Substitutions in a minibinder against a phosphonate transporter

The target is a phosphonate transporter from Spirochaetota, or possibly one domain of it.

Target sequence: MNFSDLDLFEKLIIASDDDLDAVNFGIIGINNQNNVVIYNKAEEEYSSYHRNSVVGKNLFLDIAPCMNNYMVALKFEERDSFDETIPYVLSFKVKPAPVQLRLIKKDGNGFVLIKKG

Starting minibinder: SLEKYAKEFEKFDIAAFLQNQLKKAKSKGQLEKYLASLDEIRYNVKLQVDMLDLSEEEKEKYFKKIDEAVEKIKKEAEELIAQQ

Here is the predicted structure of the unmutated complex.
Amino acid sequence: MNFSDLDLFEKLIIASDDDLDAVNFGIIGINNQNNVVIYNKAEEEYSSYHRNSVVGKNLFLDIAPCMNNYMVALKFEERDSFDETIPYVLSFKVKPAPVQLRLIKKDGNGFVLIKKG
Amino acid sequence: SLEKYAKEFEKFDIAAFLQNQLKKAKSKGQLEKYLASLDEIRYNVKLQVDMLDLSEEEKEKYFKKIDEAVEKIKKEAEELIAQQ
């Protein structure tokens, strides 16, 4: 499965943990309450957080305040369905890094997908 | 293009966004957590503004707007915490 696949949402919801850990882009899955339910290996490496410390917590309030704004958090707050890719600058615990974010929400499932470069 | 994102930021009412999130904090613990997140939110929004194709004067205008909104919401959060 590739970052730019048109049917990426459908692939994500049926993917195994091994499938999610095999891709080269970050995958954060959130429920309708914006609590983290998926945090793949690529994202662990990007953020230096382990999934065991992230799953069950609120993405925007607890884990990634850097995404708690109009470009990311507001979309998940105000809209029930979207699939949009945006340029972004991530400010994790390391130096700010330019990325592409693909933001998906459908049927109460949310994804924030992170591709470097 | 980056011009699209600059226009979106110009329409964005950051004070209203932060105020709405503050209203969702129902306990002292939630208020304290939200208050602690505000500096990181400020820093990141400024990073997004900084990548826009704007003059330094225009960027400073938006930075001031961001700072004013965040400081207002910090003060309100602190007052709510003190009432707990």
């Amino acid at each position: 499965m590739n970052f730019s696949d048109l049917d990426l949402f459908e692939k994500l919801i049926i993917a195994s943990d091994d499938d999610l850990d095999a891709v080269n882009f970050g995958i954060i899955g959130i429920n309708n309450q914006n609590n983290v339910v998926i945090y793949n290996k690529a994202e662990e490496e990007y953020s230096s957080y382990h999934r065991n410390s992230v799953v069950g917590k609120n993405l925007f309030l607890d884990i990634a305040p850097c995404m708690n704004n109009y470009m990311v958090a507001l979309k998940f707050e105000e809209r029930d369905s979207f699939d949009e890719t945006i340029p972004y600058v991530l400010s994790f615990k390391v130096k700010p890094a330019p990325v592409q974010l693909r933001l998906i929400k459908k049927d109460g499932n949310g994804f924030v997908l992170i591709k470097k470069g | 293009s980056l011009e699209k994102y600059a226009k979106e930021f110009e329409k964005f009412d950051i004070a209203a966004f932060l105020q709405n999130q503050l209203k969702k904090a129902k306990s002292k613990g939630q208020l304290e957590k939200y208050l602690a997140s505000l500096d990181e939110i400020r820093y990141n929004v400024k990073l997004q503004v900084d990548m826009l194709d704007l003059s330094e004067e225009e960027k400073e205008k938006y930075f001031k707007k961001i700072d004013e909104a965040v400081e207002k919401i910090k003060k309100e959060a602190e007052e709510l915490i003190a009432q707990q």

All structures and outcomes here are computed predictions, not laboratory measurements.

Candidate 1. V45L, in helix 3 of the binder, ranks better than the starting design. Valine only grazes the target's Asn69, whereas leucine, longer by one carbon, rests against both Asn69 and Tyr70. The added reach probably fills space beside the tyrosine ring, outweighing the loss of a hydrogen bond from the binder's Asn44 to Asn69. Leu45 is carried forward.

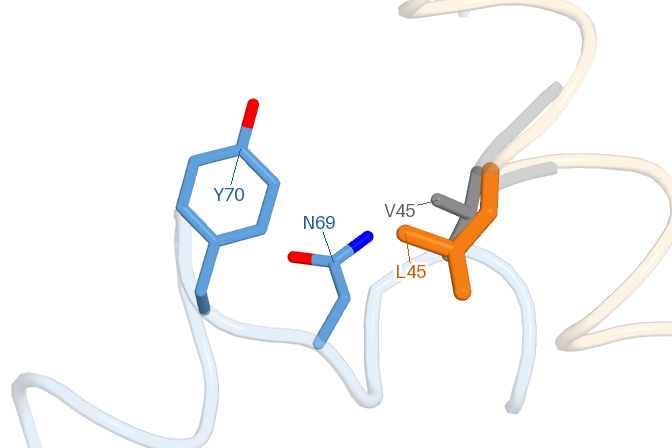
V45L beside Asn69 and Tyr70, with the old side chain in gray, the new one in orange and target residues in blue. Throughout, dashed lines are the polar contacts of just the one model drawn; a bond that most other predictions lack is treated as absent in the text.

Candidate 2. With Y5F in helix 1, the design ranks about level with the best design so far. Tyrosine lies against the target's Ile86 and Pro87, while phenylalanine, lacking the hydroxyl, leaves them and just brushes Tyr70. Those strand contacts appear to contribute little at this stage. Tyr5 stays.

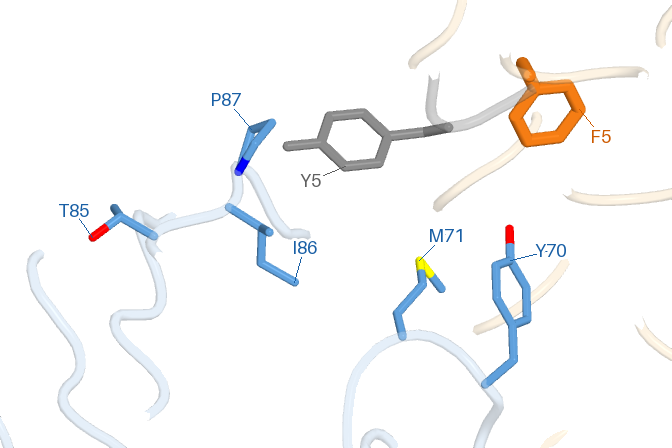
Y5F with target residues Tyr70, Met71, Ile86 and Pro87.

Candidate 3. K33Y, in helix 3, ranks far worse. The binder's lysine lies along the target's Asp62 and forms a salt bridge with it, but with tyrosine the binder can no longer be placed reliably. A neutral ring cannot replace the charge pairing, and its bulk may also fit poorly here. Lys33 is retained.

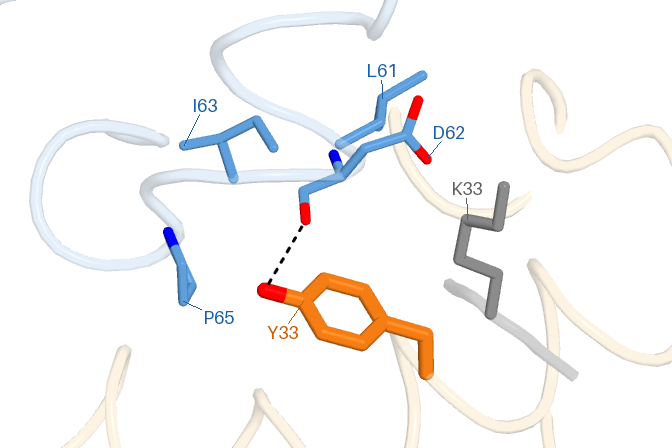
K33Y near target residues Leu61, Asp62, Ile63 and Pro65.

Candidate 4. Combining Y5L and E8D in helix 1 with Y43E and N44E in helix 3 gives a far worse ranking. Leu5 keeps the target's Pro87 but loses Ile86, the shorter Asp8 hardly reaches Tyr70, and Glu43 gives up the tyrosine's contacts with Ser91 and Pro96. The binder's Asn44 had hydrogen bonded to Tyr88, Ser91 and the backbone of Cys66 and Val89; glutamate keeps only the bond to Ser91. Contacts with the target's Leu61, Pro65 and Leu74 also lapse. A carboxylate cannot donate hydrogen bonds as an amide does, which makes N44E a plausible cause, though it is not tested alone. The set is discarded.

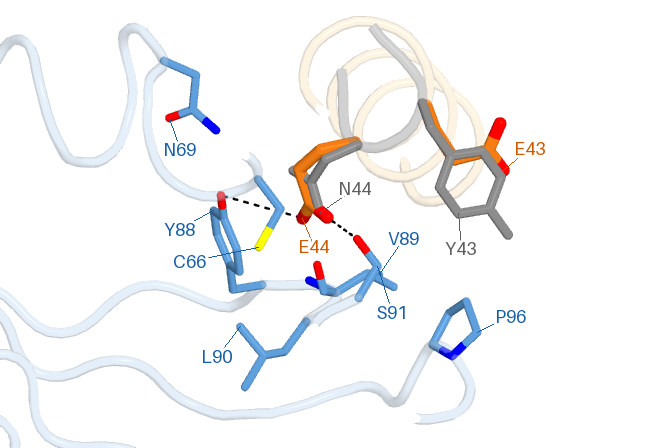
N44E and Y43E among target residues Cys66, Tyr88, Val89, Ser91 and Pro96.

Candidate 5. The helix 3 substitution E40S ranks worse and is dropped. Both glutamate and serine touch the target's Pro65, and the binder's Asn44 even regains its hydrogen bond to Asn69. The contacts therefore do not explain the decline, although serine's weaker tendency to form a helix could play a part.

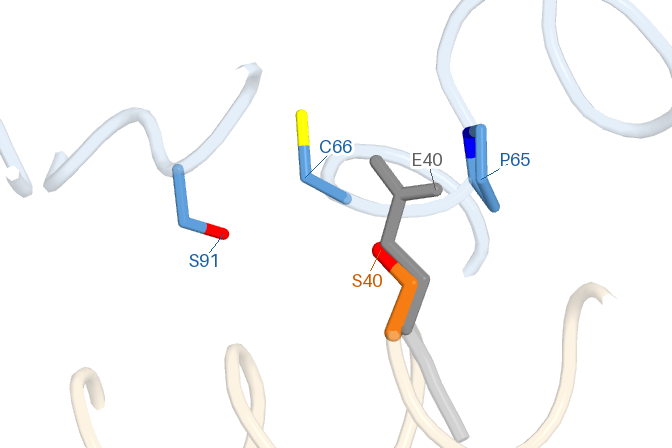
E40S with target residues Pro65, Cys66 and Ser91.

Candidate 6. Y34V, also in helix 3, ranks worse. The binder's tyrosine ring leans on the target's Leu61, which the short, branched valine scarcely reaches. Hydrophobic character seems insufficient without the size to span the gap, and Tyr34 remains.

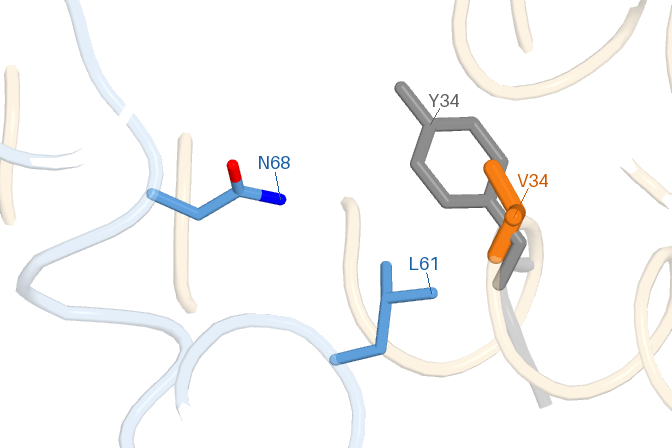
Y34V beside target residues Leu61 and Asn68.

Candidate 7. F12E, in the loop after helix 1, is tried with Y34R, L45I and L47K in helix 3, and the candidate ranks far worse. The original side chains all cover target surface: Phe12 at Tyr70 and Leu74, Tyr34 at Leu61, Leu45 at Asn69 and Tyr70, and Leu47 at Val89 and Pro96. The new complex is too uncertain to assign contacts. Placing charges against largely nonpolar patches is a likely cause, but no single substitution can be blamed, and none is kept.

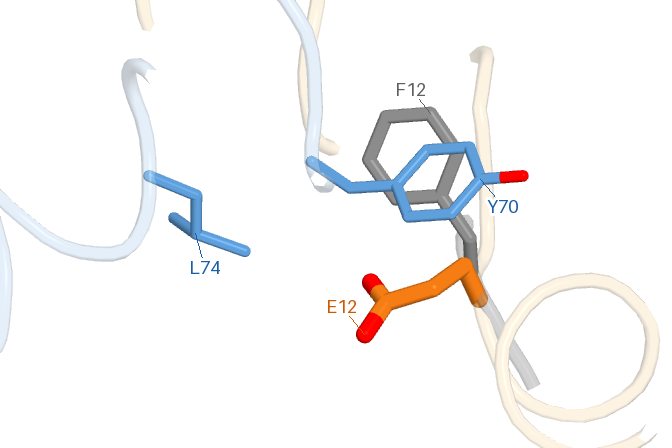
F12E beside target residues Tyr70 and Leu74.

Candidate 8. A far worse ranking follows from F9L, F12L, F17I and Y34F together. In the best design so far, Phe9 in helix 1, Phe12 in the loop and Phe17 in helix 2 collectively cover the target's Asn68, Asn69, Tyr70 and Leu74, while Tyr34 meets Leu61. The variant has no dependable binding position. It remains hydrophobic, so the loss of so much ring surface at once may be the trouble, though the individual effects cannot be separated. The set is rejected.

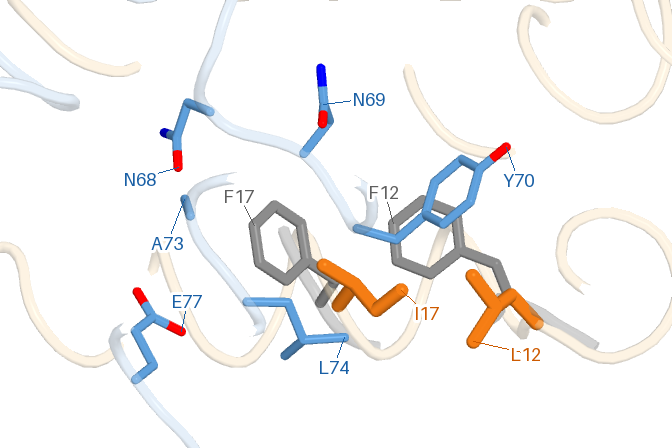
F17I and F12L near target residues Asn68, Asn69, Tyr70 and Leu74.

Candidate 9. On its own, F17V in helix 2 ranks far worse. Phenylalanine spans the target's Asn68, Asn69 and Leu74, and with valine the prediction fails to settle on a convincing complex. This suggests that the broad ring is an anchor that a small branched side chain cannot replace. Phe17 stays.

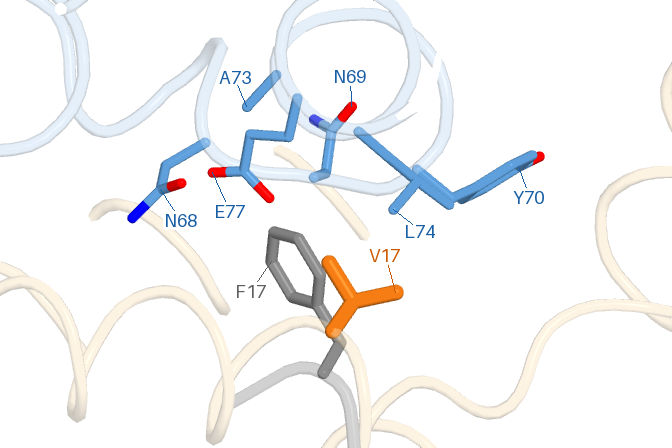
F17V facing target residues Asn68, Asn69 and Leu74.

Candidate 10. The combination of F12L, F17Y, L45Y and M51R ranks worse. Leu12 holds the target's Tyr70 but loses Leu74. Tyr17 preserves the phenylalanine's contacts and adds hydrogen bonds to Asn68 and the backbone of Asn69. In helix 3, Tyr45 still meets Asn69 and Tyr70, and Arg51 touches Val89 as methionine did. Elsewhere in the binder, Gln21 switches its hydrogen bond from the target's Asn68 to Glu77, and Tyr34 parts from Leu61. Lost nonpolar contact may outweigh the new hydrogen bonds, but the cause is not isolated. Nothing is carried forward.

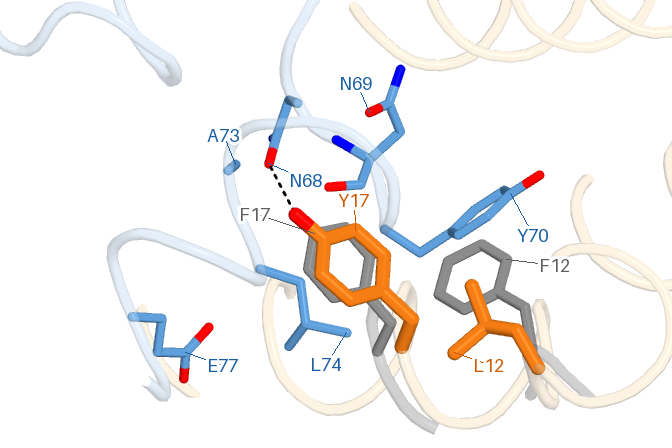
F17Y and F12L with target residues Asn68, Asn69, Tyr70, Leu74 and Glu77.

Candidate 11. I41V, in helix 3, leaves the ranking essentially unchanged. Isoleucine touches the target's Pro65 and Asn68, while the shorter valine reaches only Pro65. Isoleucine's contact with Asn68 is apparently worth little, and the best design so far stands.

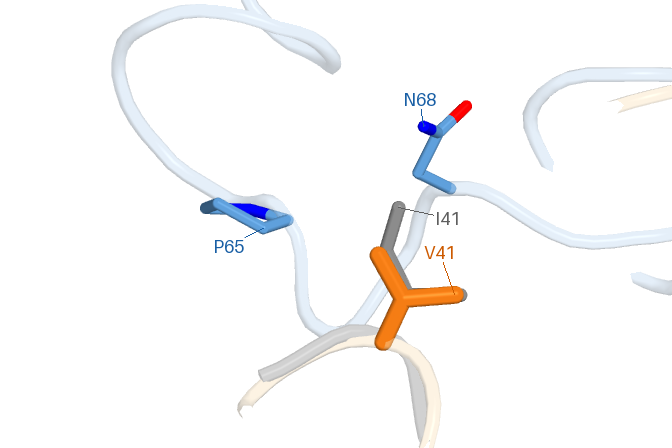
I41V beside target residues Pro65 and Asn68.

Candidate 12. At the same position, I41M ranks far better. Methionine lies against the target's Asn68 and, in this model, leaves Pro65. Farther away, the binder's Tyr5 gains a hydrogen bond to Tyr70 involving the backbone, and Phe12 comes into contact with Asn69. Isoleucine and valine both branch close to the main chain, so the flexible, unbranched methionine may let the whole binder settle more snugly. Met41 is carried forward.

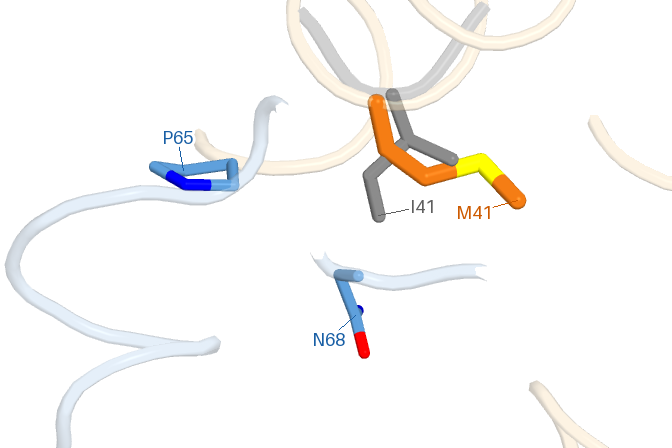
I41M beside target residues Pro65 and Asn68.

Candidate 13. F9L, in helix 1, ranks better and joins the best design so far. Leucine rests on the target's Tyr70 just as phenylalanine did, so the contacts offer no clear reason for the gain. The smaller side chain may simply fit more easily. F9L was also part of candidate 8, which shows that a poorly ranked combination can conceal a substitution that helps in another setting.

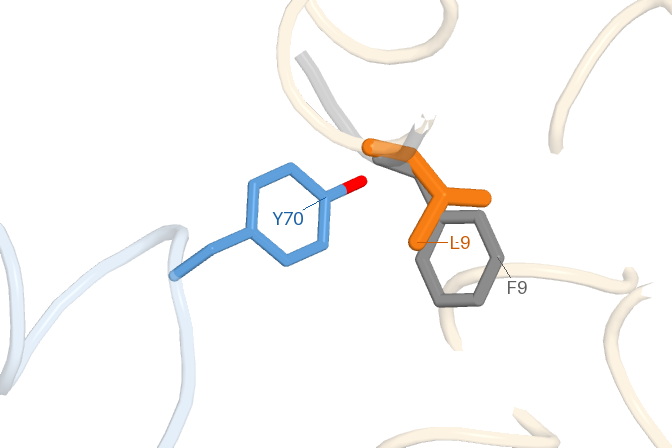
F9L against the target's Tyr70.

Candidate 14. A15E, in helix 2, makes no appreciable difference to the ranking. Neither alanine nor glutamate keeps up any contact with the target, so the added charge presumably faces solvent. Ala15 is left in place.

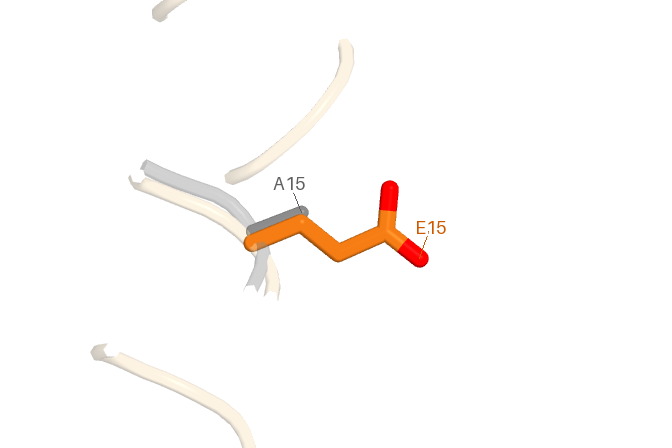
A15E, with no target residue near enough to be drawn.

Candidate 15. F17V, now tried alongside Met41 and Leu9, again ranks far worse. The ring's contacts with the target's Asn68, Asn69 and Leu74 give way to a complex that cannot be modelled with confidence. The gains elsewhere evidently do not make up for the missing bulk, and Phe17 is retained.

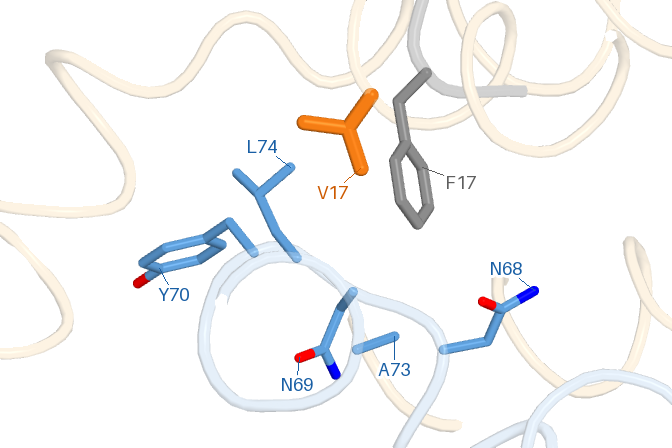
F17V near target residues Asn68, Asn69, Tyr70 and Leu74.

Candidate 16. Together, F12W, N20R, A25Q and Q30E rank better. Trp12 sets a larger ring against the same target residues as phenylalanine: Asn69, Tyr70 and Leu74. In helix 2, Arg20 forms a salt bridge with the target's Glu77, which asparagine only skimmed, while the binder's Lys24 loses its own bridge to that residue. Gln25, in a loop, comes lightly against Leu61, which alanine did not reach, and position 30 in helix 3 stays clear of the target. The binder's Gln21 also gains Leu61, and Phe17 loses Asn69. The larger ring and the new charge pair are both plausible contributors, but neither is isolated. All four substitutions are carried forward.

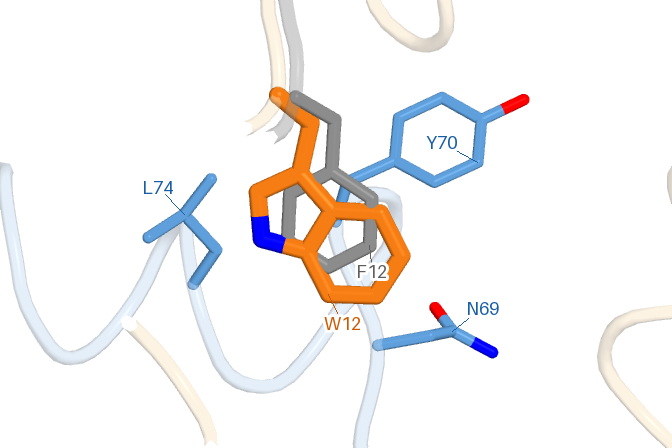
F12W against target residues Asn69, Tyr70 and Leu74.

Candidate 17. F17Y ranks about the same as the best design so far. Tyrosine keeps the ring against the target's Asn68 and Leu74 and adds a hydrogen bond to Asn68. That bond may only repay the cost of taking the hydroxyl out of water. Set beside the valine results, this suggests that the ring is what matters. Phe17 stays.

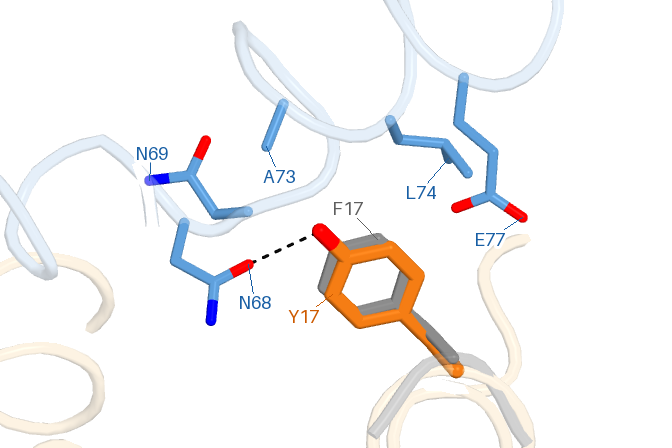
F17Y with target residues Asn68, Asn69 and Leu74.

Candidate 18. The set Y5M, F17L, L18E and Q48L ranks far worse, and the binder shifts on the target. Met5 keeps Pro87 but loses the tyrosine's contacts with Met71 and Ile86 and the hydrogen bond to Tyr70. Leu17 moves from Asn68 and Leu74 to Tyr70. Position 18 in helix 2, previously out of contact, now puts glutamate against Asn69 and Tyr70, with a hydrogen bond to the latter's backbone.

In helix 3, Gln48 had touched the target's Met71 and Tyr88 and hydrogen bonded to the backbone of Val89. Leucine lies along Pro87, Tyr88 and Val89 but cannot make that bond. The binder's Arg20 gains Leu74 and a salt bridge to Glu78, and Gln21 gains Asn69, but Glu8 and Leu9 leave Tyr70 and Trp12 leaves Asn69. The new contacts seem a poor exchange for the old arrangement, whichever substitutions drive the shift, and the set is discarded.

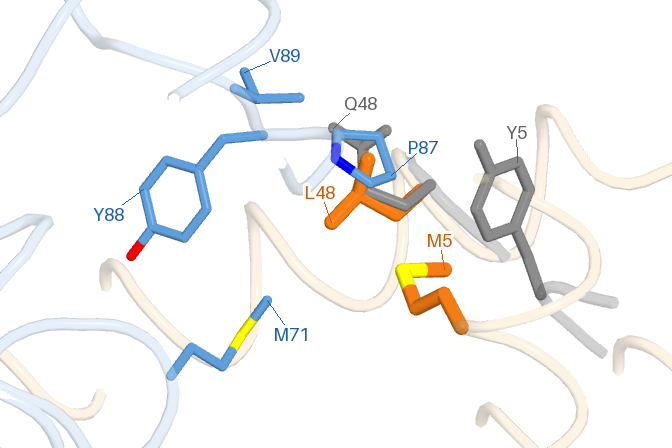
Q48L and Y5M near target residues Met71, Pro87, Tyr88 and Val89, with the old binder superimposed on the new pose.

Candidate 19. W12H, in the binder's loop, ranks far worse. Histidine still touches the target's Tyr70 and Leu74 but loses Asn69, and the binder's Tyr5 slips off Pro87. New contacts from the binder's Phe17 to Asn69, Glu40 to Cys66 and Gln48 to Val89 do not compensate. Histidine is smaller and more polar than either tryptophan or phenylalanine, and probably covers this nonpolar patch less well. Trp12 is retained.

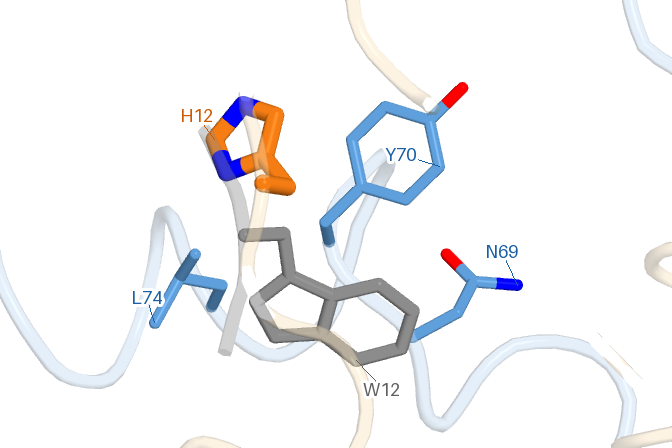
W12H beside target residues Asn69, Tyr70 and Leu74.

The best design overall is candidate 16, which carries F9L, F12W, N20R, A25Q, Q30E, I41M and V45L. It ranks far better than the starting design, and its interface is predicted with confidence.

Final sequence: SLEKYAKELEKWDIAAFLQRQLKKQKSKGELEKYLASLDEMRYNLKLQVDMLDLSEEEKEKYFKKIDEAVEKIKKEAEELIAQQ

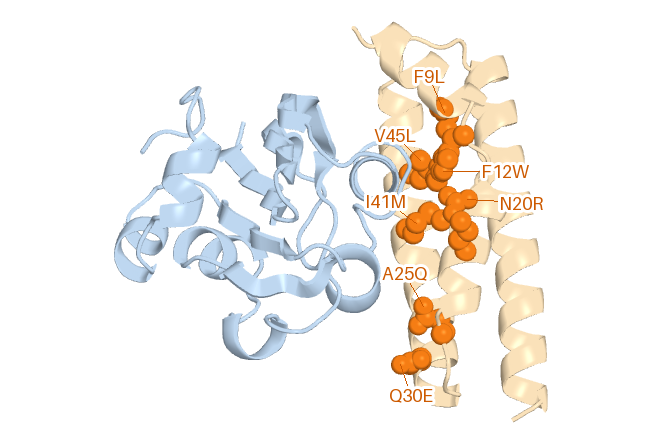
The final complex, with the target in pale blue, the binder in pale orange and the side chains that differ from the start as orange spheres.

The predictions favor a binder that covers the target's surface from Asn68 to Leu74 with well-fitted hydrophobic side chains. They prefer a large, mostly nonpolar ring at binder position 12, and phenylalanine or tyrosine at 17. Leucines at 9 and 45 suit the target's Tyr70. Methionine at 41, which meets both Pro65 and Asn68 in the final model, gives the largest predicted gain of any single substitution.

Along the target's strand, the favored design uses the amides of Asn44 and Gln48 to hydrogen bond with the backbone of Val89, with the binder's Tyr43, Leu47 and Met51 covering Ser91, Pro96 and Val89. These positions were changed only in combinations, so their individual importance is less certain. Toward the edges, the predictions favor keeping the binder's Tyr34 against Leu61 and Glu40 against Pro65. They also favor Lys33 over tyrosine, although its salt bridge to Asp62 is not among the final contacts. Arg20 pairs with the target's Glu77 as part of a favorable group of substitutions.

The predictions argue against valine at 17 or 34, histidine at 12, serine at 40 and, more tentatively, charged replacements for the hydrophobic contacts or for Asn44. An extra hydrogen bond or a charge away from the interface brings little predicted benefit by itself.